Designing an antibody Fv against the molybdopterin synthase sulfur carrier subunit

An arginine on a helix was the most distinctive residue of this site on the molybdopterin synthase sulfur carrier subunit, placing a positive charge between an acidic neighbor and a strand surface bearing exposed phenylalanines.

Target sequence: MIKVLFFASYRDRLGCDQLEVDAGVATVAALKEELAQRGELWKTILQDRKTLVAVNQVMTKDSASISDGDEVAFFPPVTGG

Starting antibody Fv: VH: QVQLQESGPGLVKPSETLSLTCTVSGFSKNNYDYHWVRQAPGKGLEWLGVIFSPGIQQYNTPFTSRLTISVDTSKNQFSLKLSSVTAADTAVYYCARLGPFNGSHWGQGTLVTVSS VL: EIVLTQSPDFQSVTPKEKVTITCRASQSVGNLLHWYQQKPDQSPKLLIKHASTLQSGIPSRFSGSGSGTDFTLTINSLEAEDAATYYCQQDLDSYVTFGQGTKLEIK

This is the structural model for those sequences.
């Protein structure tokens, strides 16, 4: 199982702060593709190139590997002051 | 139920560091996003920044050189340090969990006065 | 940064009257615009979320409308307890901004 977290406006827009995925996904990019199939808003958020991601509390990229037991967090972009 | 309470000195001297702590009932070390917001007397709300559960901070641009937000998961606390303060930093400081998903949660606020 | 500009800054109002406060965003925030009420010496209190959704426990005389850049908070029949300062807030990104506030006083 992979634990997925959503923060800030993503949590509020999706109505979801966390979920678990038991698919055999190997990367953040693959996880994003699976989650995007949940609906149009999911697709919009997860395919936005500005979406930030962390794996096990370390900021990373869509190419990052993920394994069973990992925690993946998604955040909206920072637009500076 | 999430409850937040600010604590720290009410008086800070100019050029020193303002340091505040927010104690969070129901703190989750793996799933948090906590904000600091301040309000100068007679003025509006000013967002200072946020810390997310990976320990990632985002700051309001004017504060990026002076502001540090950190978390201590062992004490269910997060903190604010604002360096090189002046009288313009006199305000009520709030800690908060913003966003409407489960309602908005704010501390009571604490007045910090910057004065000689 | 997304700037939120409220109008008016201040309004003196009579009970039972309809009050309208506007908030304009410098760029589109979709429906990610929220309204807060703050009474003297109190923390802000959420009234309206996602432009138009009334927060639980808030009286039905409050309503919100708009999307994109132009938003309105309406109090349809003002009560004395509604004297407060009202703020709009956006959270489109991880970076939050508030409007400058609108103070309502009772005549």
């Amino acid at each position: 199982m992979i634990k997925v977290l959503f923060f800030a406006s993503y949590r509020d827009r999706l109505g979801c702060d966390q979920l678990e995925v038991d698919a055999g996904v190997a990367t953040v990019a693959a996880l994003k593709e699976e989650l995007a199939q949940r609906g149009e808003l999911w697709k919009t958020i997860l395919q936005d190139r500005k979406t930030l991601v962390a794996v096990n509390q370390v900021m990373t990229k869509d190419s990052a590997s993920i394994s069973d037991g990992d925690e993946v967090a998604f955040f909206p972009p920072v637009t500076g002051g | 139920q999430v409850q937040l309470q600010e604590s720290g000195p009410g008086l800070v001297k100019p050029s020193e560091t303002l340091s505040l702590t927010c104690t969070v009932s129901g703190f989750s070390k793996n799933n948090y996003d906590y904000h600091w917001v301040r309000q100068a007397p007679g003025k509006g709300l000013e967002w200072l920044g946020v810390i997310f559960s990976p320990g990632i901070q985002q700051y309001n641009t004017p504060f990026t050189s002076r502001l540090t937000i950190s978390v201590d998961t062992s004490k269910n606390q997060f903190s604010l340090k604002l360096s090189s303060v002046t009288a313009a930093d006199t305000a009520v400081y709030y800690c908060a969990r913003l966003g409407p998903f489960n309602g908005s949660h704010w501390g009571q606020g604490t007045l910090v006065t910057v004065s000689s | 940064e997304i700037v939120l500009t409220q109008s008016p800054d201040f309004q003196s109002v009579t009970p039972k009257e309809k009050v309208t406060i506007t908030c304009r965003a410098s760029q589109s925030v979709g429906n990610l615009l929220h309204w807060y009420q703050q009474k003297p010496d109190q923390s802000p209190k959420l009234l309206i979320k996602h432009a138009s959704t009334l927060q639980s426990g808030i009286p039905s005389r409050f309503s919100g409308s708009g999307s994109g850049t132009d938003f309105t908070l309406t109090i349809n029949s003002l009560e004395a307890e509604d004297a407060a300062t009202y703020y709009c807030q956006q959270d489109l990104d991880s970076y939050v901004t508030f409007g400058q506030g609108t103070k309502l006083e009772i005549k």

Every structure and outcome here reflects a computed view of the interface, and none was measured in a laboratory. Residues are numbered sequentially along each chain, not by an antibody scheme.

At the start, target Arg11 formed a salt bridge with heavy-chain Asp33. Heavy-chain Phe52, Pro54 and Ile56 covered the patch around target Phe7 and Phe75, while light-chain Ser94 hydrogen-bonded to the backbone of target Pro76 and Pro77. Each trial mutated the best design so far, called the reference, and was compared with it.

1. Light-chain L32I, in CDR-L1, left predicted affinity about the same. Leucine and isoleucine both rested against target Arg13, suggesting that either isomer could cover the arginine's aliphatic stem. Heavy-chain Gln58 gained a hydrogen bond to the backbone of target Thr79, but the starting design remained the reference.

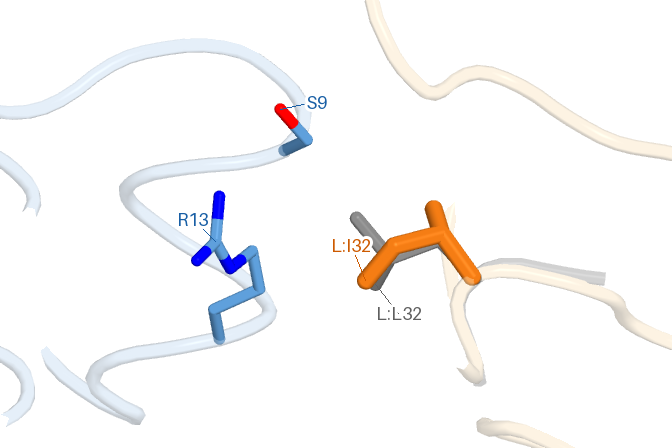
Light-chain L32I is shown near target Ser9 and Arg13, with the old side chain gray, the new one orange and target residues blue. Throughout, dashed lines are the polar contacts of just the one model drawn; the text counts only contacts that most of the models share.

2. Heavy-chain P54R and F101K with light-chain L32I and S94T made the modelled interaction much weaker and were dropped. In the reference, heavy-chain Pro54 had touched target Ala54, Gln57 and Phe75, and heavy-chain Phe101 had lain across target Arg11, Asp12 and the following loop. The variant could not be placed reliably. Putting charges at two nonpolar contacts may have been costly, but neither change was isolated.

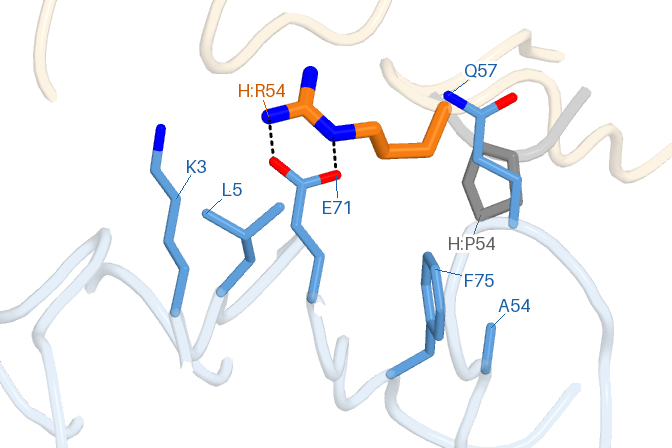
Heavy-chain P54R is shown with target Ala54, Gln57, Glu71 and Phe75.

3. With heavy-chain Y32F, I56M and P100R plus light-chain S94Y, predicted affinity was far lower, and the reference stood. Heavy-chain Ile56 had contacted target Met59 and Phe75, and heavy-chain Pro100 had met target Asp12. No dependable structure emerged for comparison. One possibility was that tyrosine could not fit where the small light-chain Ser94 had approached the target backbone.

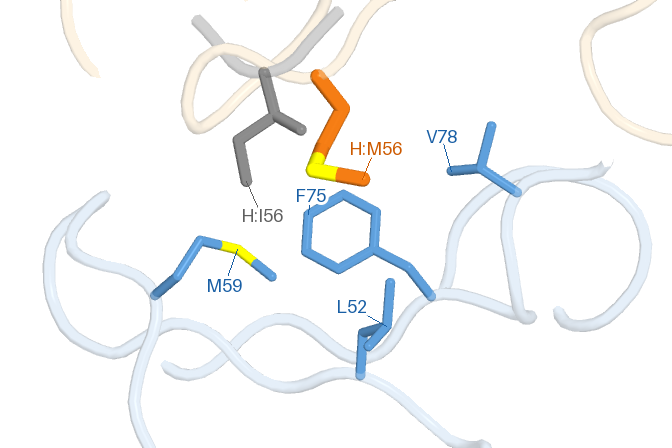
Heavy-chain I56M is shown among target Leu52, Met59, Phe75 and Val78.

4. Heavy-chain F52W with light-chain H50N, S94G and Y95W had a strongly negative predicted effect and was discarded. Heavy-chain Phe52 had sat against target Phe7, Ala8 and Phe75, and light-chain Tyr95 against the target's terminal glycines. The new binding geometry was uncertain. Larger rings might have crowded these surfaces, and glycine removed the hydroxyl of light-chain Ser94, but the causes could not be separated.

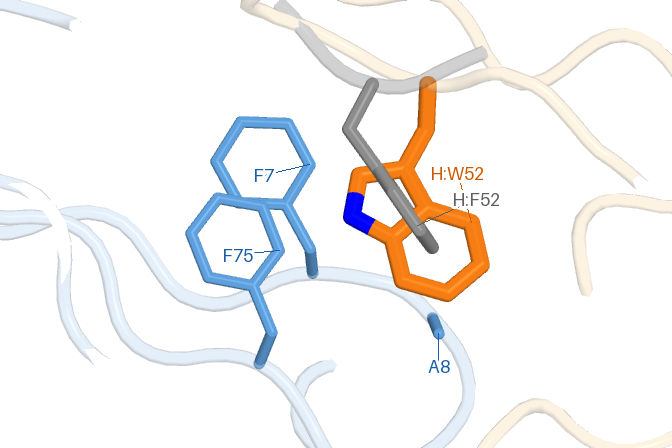
Heavy-chain F52W is shown beside target Phe7, Ala8 and Phe75.

5. After heavy-chain P54T and I56N, both in CDR-H2, the modelled interface deteriorated sharply, so neither was kept. Both original residues had touched target Phe75, and the variant found no convincing orientation. Polar groups give up bonds to water when buried, and this largely nonpolar patch probably offered little in return.

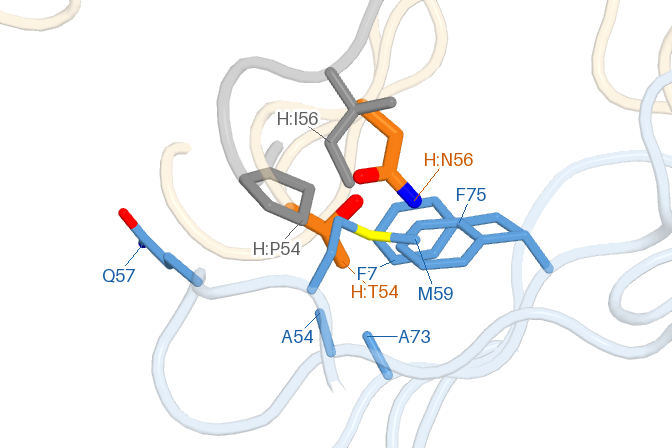
Heavy-chain P54T and I56N are shown in superposition near target Ala54, Gln57, Met59 and Phe75.

6. Light-chain D93E, in CDR-L3, made no clear difference to predicted binding and was not retained. Aspartate had only grazed the target, whereas the longer glutamate lay against target Pro77. Heavy-chain Gln58 also gained contact with target Thr79. Losses may have offset these gains, since heavy-chain Asn30 released target Gln57 and light-chain Tyr95 left target Gly80 and Gly81.

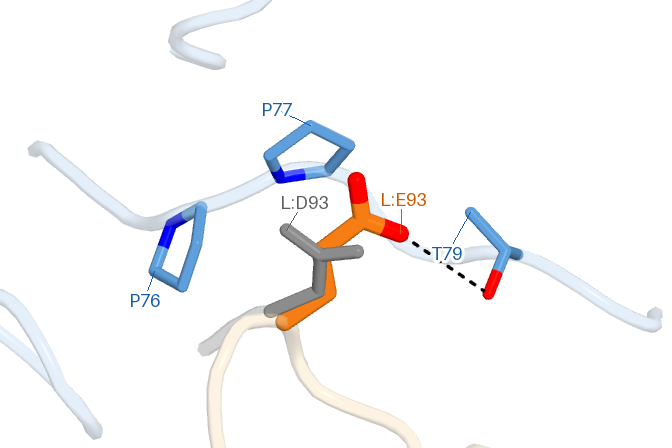
Light-chain D93E is shown with target Pro76, Pro77 and Thr79.

7. The light-chain L92N variant was predicted to bind more weakly and was set aside. The leucine's backbone had hydrogen-bonded to target Ser9, but asparagine held no consistent contact. Hydrogen bonds from light-chain Ser94 to target Pro76 and from heavy-chain Asn30 to target Gln57 also disappeared. Since asparagine offers the same backbone groups, leucine may have helped indirectly by positioning CDR-L3.

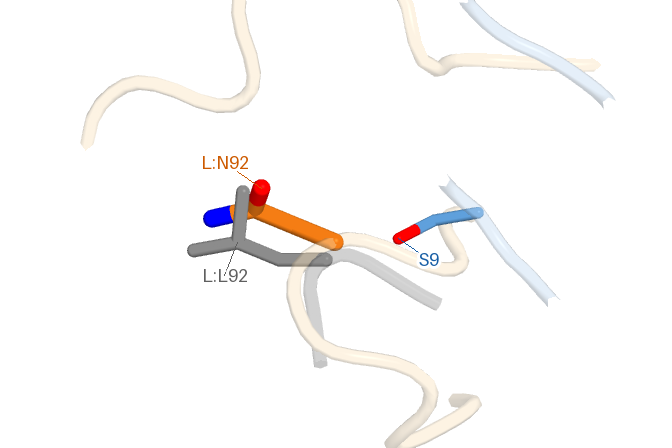
Light-chain L92N is shown next to target Ser9.

8. Heavy-chain K29H, P54H and F101W with light-chain L32K gave much lower predicted affinity, leaving the reference unchanged. The complex was too uncertain for new contacts to be read. Lysine may have been repelled by target Arg13, which the leucine had touched, and histidine may have suited the patch at target Phe75 poorly.

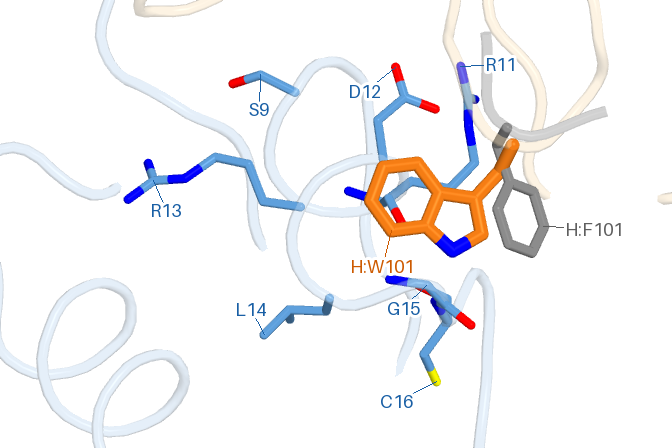
Heavy-chain F101W is shown in superposition near target Arg11, Asp12, Gly15 and Cys16.

9. Heavy-chain P54I made the modelled interaction stronger and was carried into a new reference. Proline had contacted target Ala54, Gln57 and Phe75, whereas isoleucine met target Phe7 and Gln57. Heavy-chain Asn31 gained hydrogen bonds to target Arg11 and Asp17, and heavy-chain Arg97 no longer sat near the like charge of target Arg11, although heavy-chain Asn30 and light-chain His50 lost contacts. The branched hydrocarbon plausibly suited the aromatic surface and let the antibody settle differently.

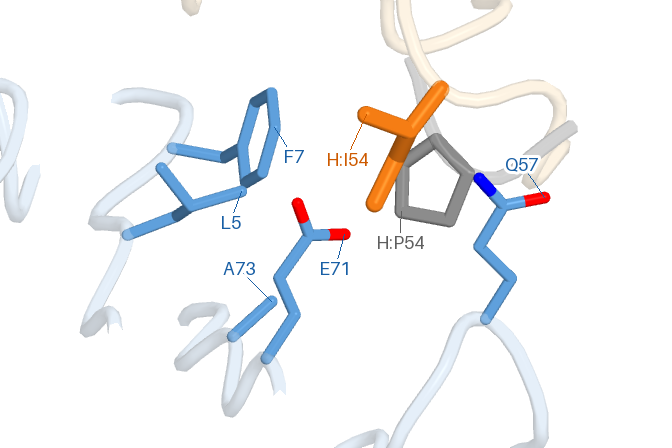
Heavy-chain P54I is shown in superposition near target Leu5, Phe7 and Gln57.

10. The predicted effect of heavy-chain D33W, I56F and L98W with light-chain S94L was strongly negative, and all were dropped. Heavy-chain Asp33 had paired with target Arg11 and hydrogen-bonded to the backbone of target Ala8. Tryptophan could not supply that salt bridge, nor leucine the hydroxyl of light-chain Ser94. Without a trustworthy structure, lost polar bonds and added bulk both remained possible causes.

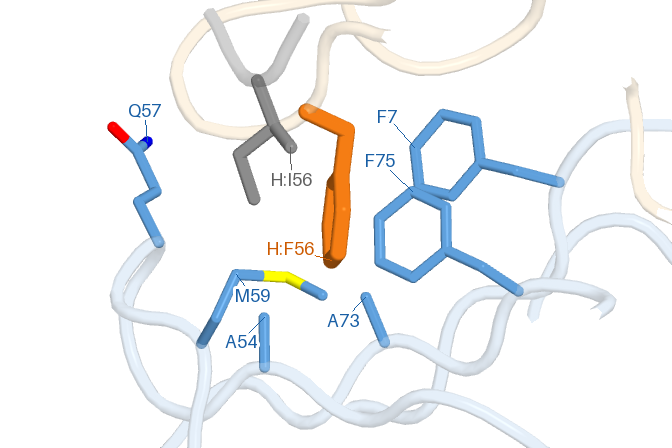
Heavy-chain I56F is shown in superposition near target Gln57, Met59 and Phe75.

11. Heavy-chain F101W alone, in CDR-H3, left the modelled interaction about as strong as before and was not adopted. Like phenylalanine, tryptophan covered target Arg11, Asp12 and Gly15. It added contact with target Asp17 and a backbone hydrogen bond to target Asp12, while light-chain Tyr95 lost target Gly80. This surface apparently accepted either ring.

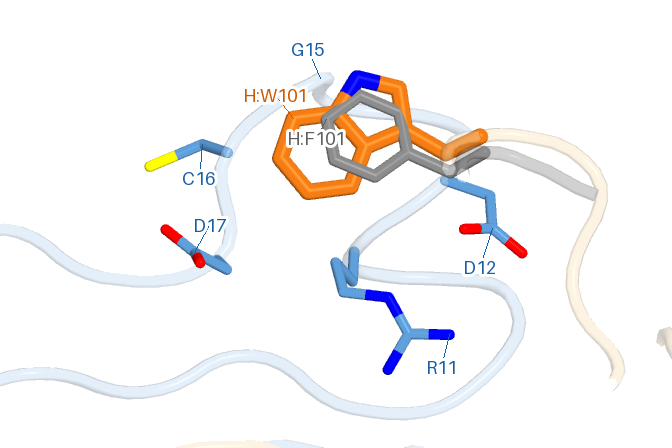
Heavy-chain F101W is shown with target Arg11, Asp12, Gly15 and Asp17.

12. With heavy-chain P100G and light-chain H50Q, the modelled interface improved, and both entered the reference. Proline had simply rested on target Asp12, but glycine made a backbone hydrogen bond to it, and neighboring heavy-chain Phe101 gained target Cys16. Glutamine, like histidine before it, only brushed target Asp12. Glycine's flexibility and free backbone NH offered a plausible explanation, though neither mutation was tested alone.

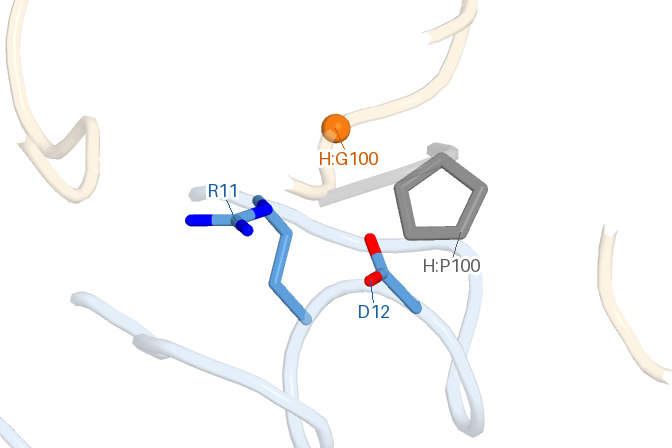
Heavy-chain P100G is shown in superposition near target Arg11 and Asp12.

13. Heavy-chain F101W, repeated on this reference, was neutral for predicted affinity. Both rings touched target Arg11, Gly15, Cys16 and Asp17, so the larger one reached nothing new. Phenylalanine stayed.

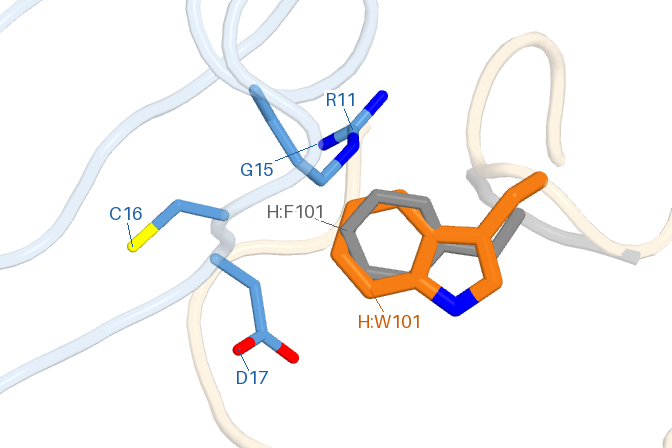
Heavy-chain F101W is shown against target Arg11, Gly15, Cys16 and Asp17.

14. The heavy-chain Q58Y variant was predicted to bind about as tightly as the reference, which it did not replace. Glutamine and tyrosine at this CDR-H2 position both leaned on target Val78, and the ring found no additional partner.

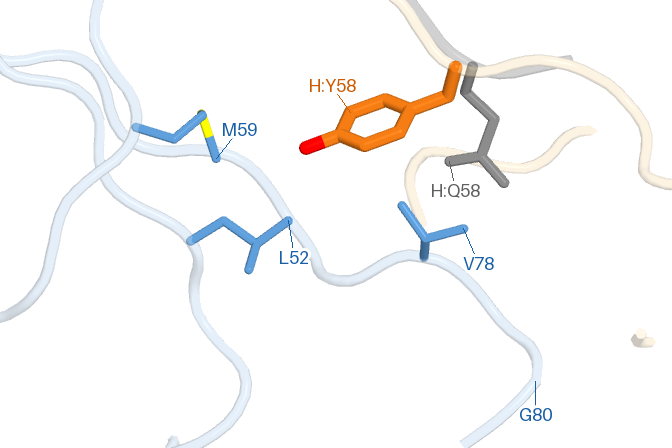
Heavy-chain Q58Y is shown with target Leu52, Met59 and Val78.

15. Heavy-chain Y32R, D33E and Q58F with light-chain G30L gave higher predicted affinity, and all were carried forward. Heavy-chain Glu33 preserved the bonds to target Arg11 and Ala8 while adding packing against that alanine. Heavy-chain Phe58 reached target Leu52 as well as Val78, a natural nonpolar match, and light-chain Leu30 just skimmed target Arg13. However, heavy-chain Arg32 brought a like charge near target Arg11, and heavy-chain Phe101 lost target Cys16 and Asp17. The new packing may have outweighed these costs, but no single mutation could be credited.

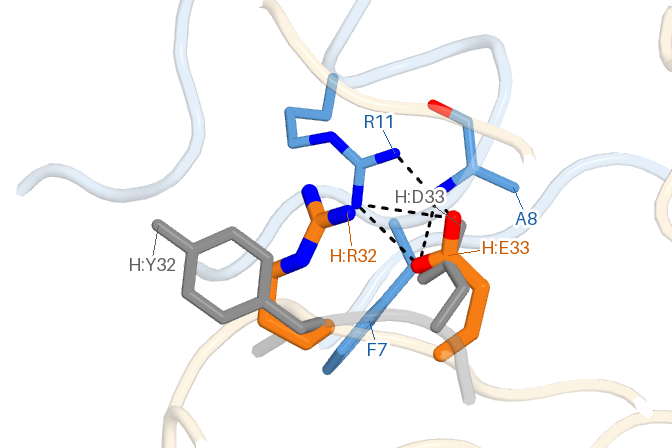
Heavy-chain D33E and Y32R are shown with target Phe7, Ala8 and Arg11.

16. Light-chain Q50H and D93S left the modelled interface about as good as before and were not kept. The restored histidine made no lasting contact, where glutamine had made only a marginal one. Serine exchanged the aspartate's hydrogen bond to target Thr79 for one to the backbone of target Pro77, apparently an even trade.

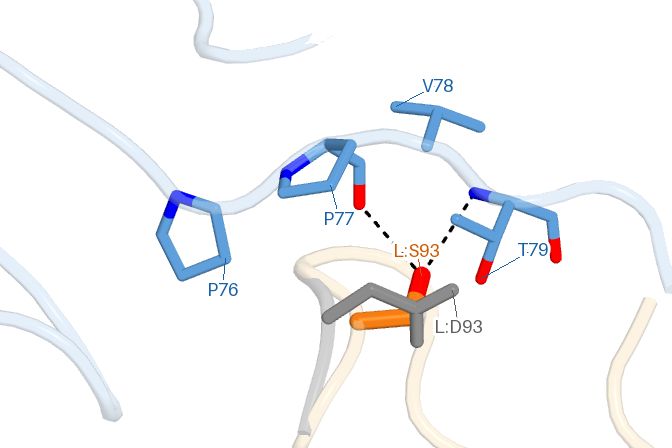
Light-chain D93S is shown along target Pro76, Pro77, Val78 and Thr79.

17. Heavy-chain R32Y with light-chain S94T produced no clear change in predicted affinity, and the reference stood. Tyrosine replaced the like-charge pairing with packing against target Arg11. Threonine kept the serine's hydrogen bonds and added contact with target Val78. Heavy-chain Ile56 lost target Phe75, which may have cancelled these seemingly favorable changes.

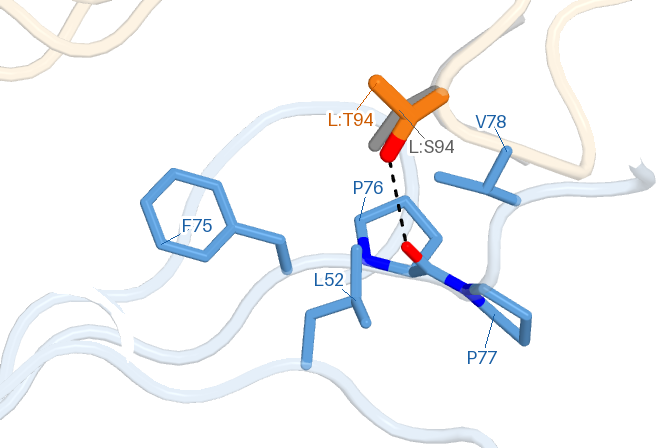
Light-chain S94T is shown near target Pro76, Pro77 and Val78.

The best design overall came from trial 15. It carried heavy-chain Y32R, D33E, P54I, Q58F and P100G with light-chain G30L and H50Q, had a confidently modelled interface, and was predicted to bind far more tightly than the start.

Final design: VH: QVQLQESGPGLVKPSETLSLTCTVSGFSKNNREYHWVRQAPGKGLEWLGVIFSIGIQFYNTPFTSRLTISVDTSKNQFSLKLSSVTAADTAVYYCARLGGFNGSHWGQGTLVTVSS VL: EIVLTQSPDFQSVTPKEKVTITCRASQSVLNLLHWYQQKPDQSPKLLIKQASTLQSGIPSRFSGSGSGTDFTLTINSLEAEDAATYYCQQDLDSYVTFGQGTKLEIK

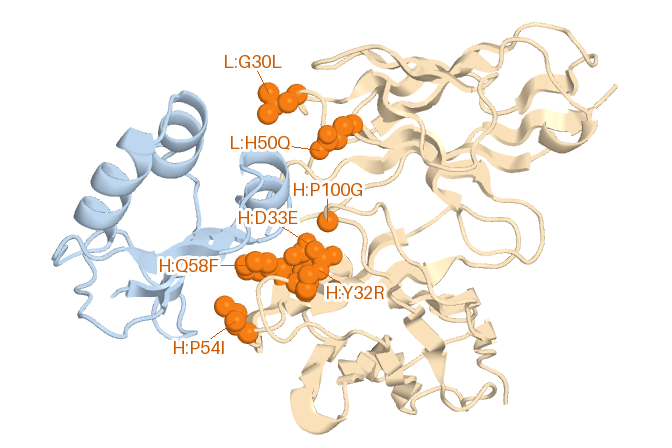
The whole final complex is shown with the target pale blue, the binder pale orange and side chains that differ from the start as orange spheres.

For this target, the predictions favored a nonpolar CDR-H2 face, with heavy-chain Phe52, Ile54, Ile56 and Phe58 covering target Phe7, Leu52, Met59, Phe75 and Val78. Of these, only heavy-chain Ile54 had its benefit isolated. Along the helix, they favored an acid at heavy-chain 33 for target Arg11, glycine at heavy-chain 100 bonding to target Asp12, and phenylalanine or tryptophan at heavy-chain 101, with heavy-chain Asn31 bonding nearby. In CDR-L3, they favored leucine at light-chain 92 and a small hydroxyl side chain, serine or threonine, at light-chain 94 beside the backbone of target Pro76 and Pro77.

The predictions argued most directly against asparagine at light-chain 92. On the less certain evidence of combined mutations, they also disfavored polar or charged residues on the target's phenylalanine patch, and bulky replacements for the hydrogen-bonding residues at heavy-chain 33 and light-chain 94.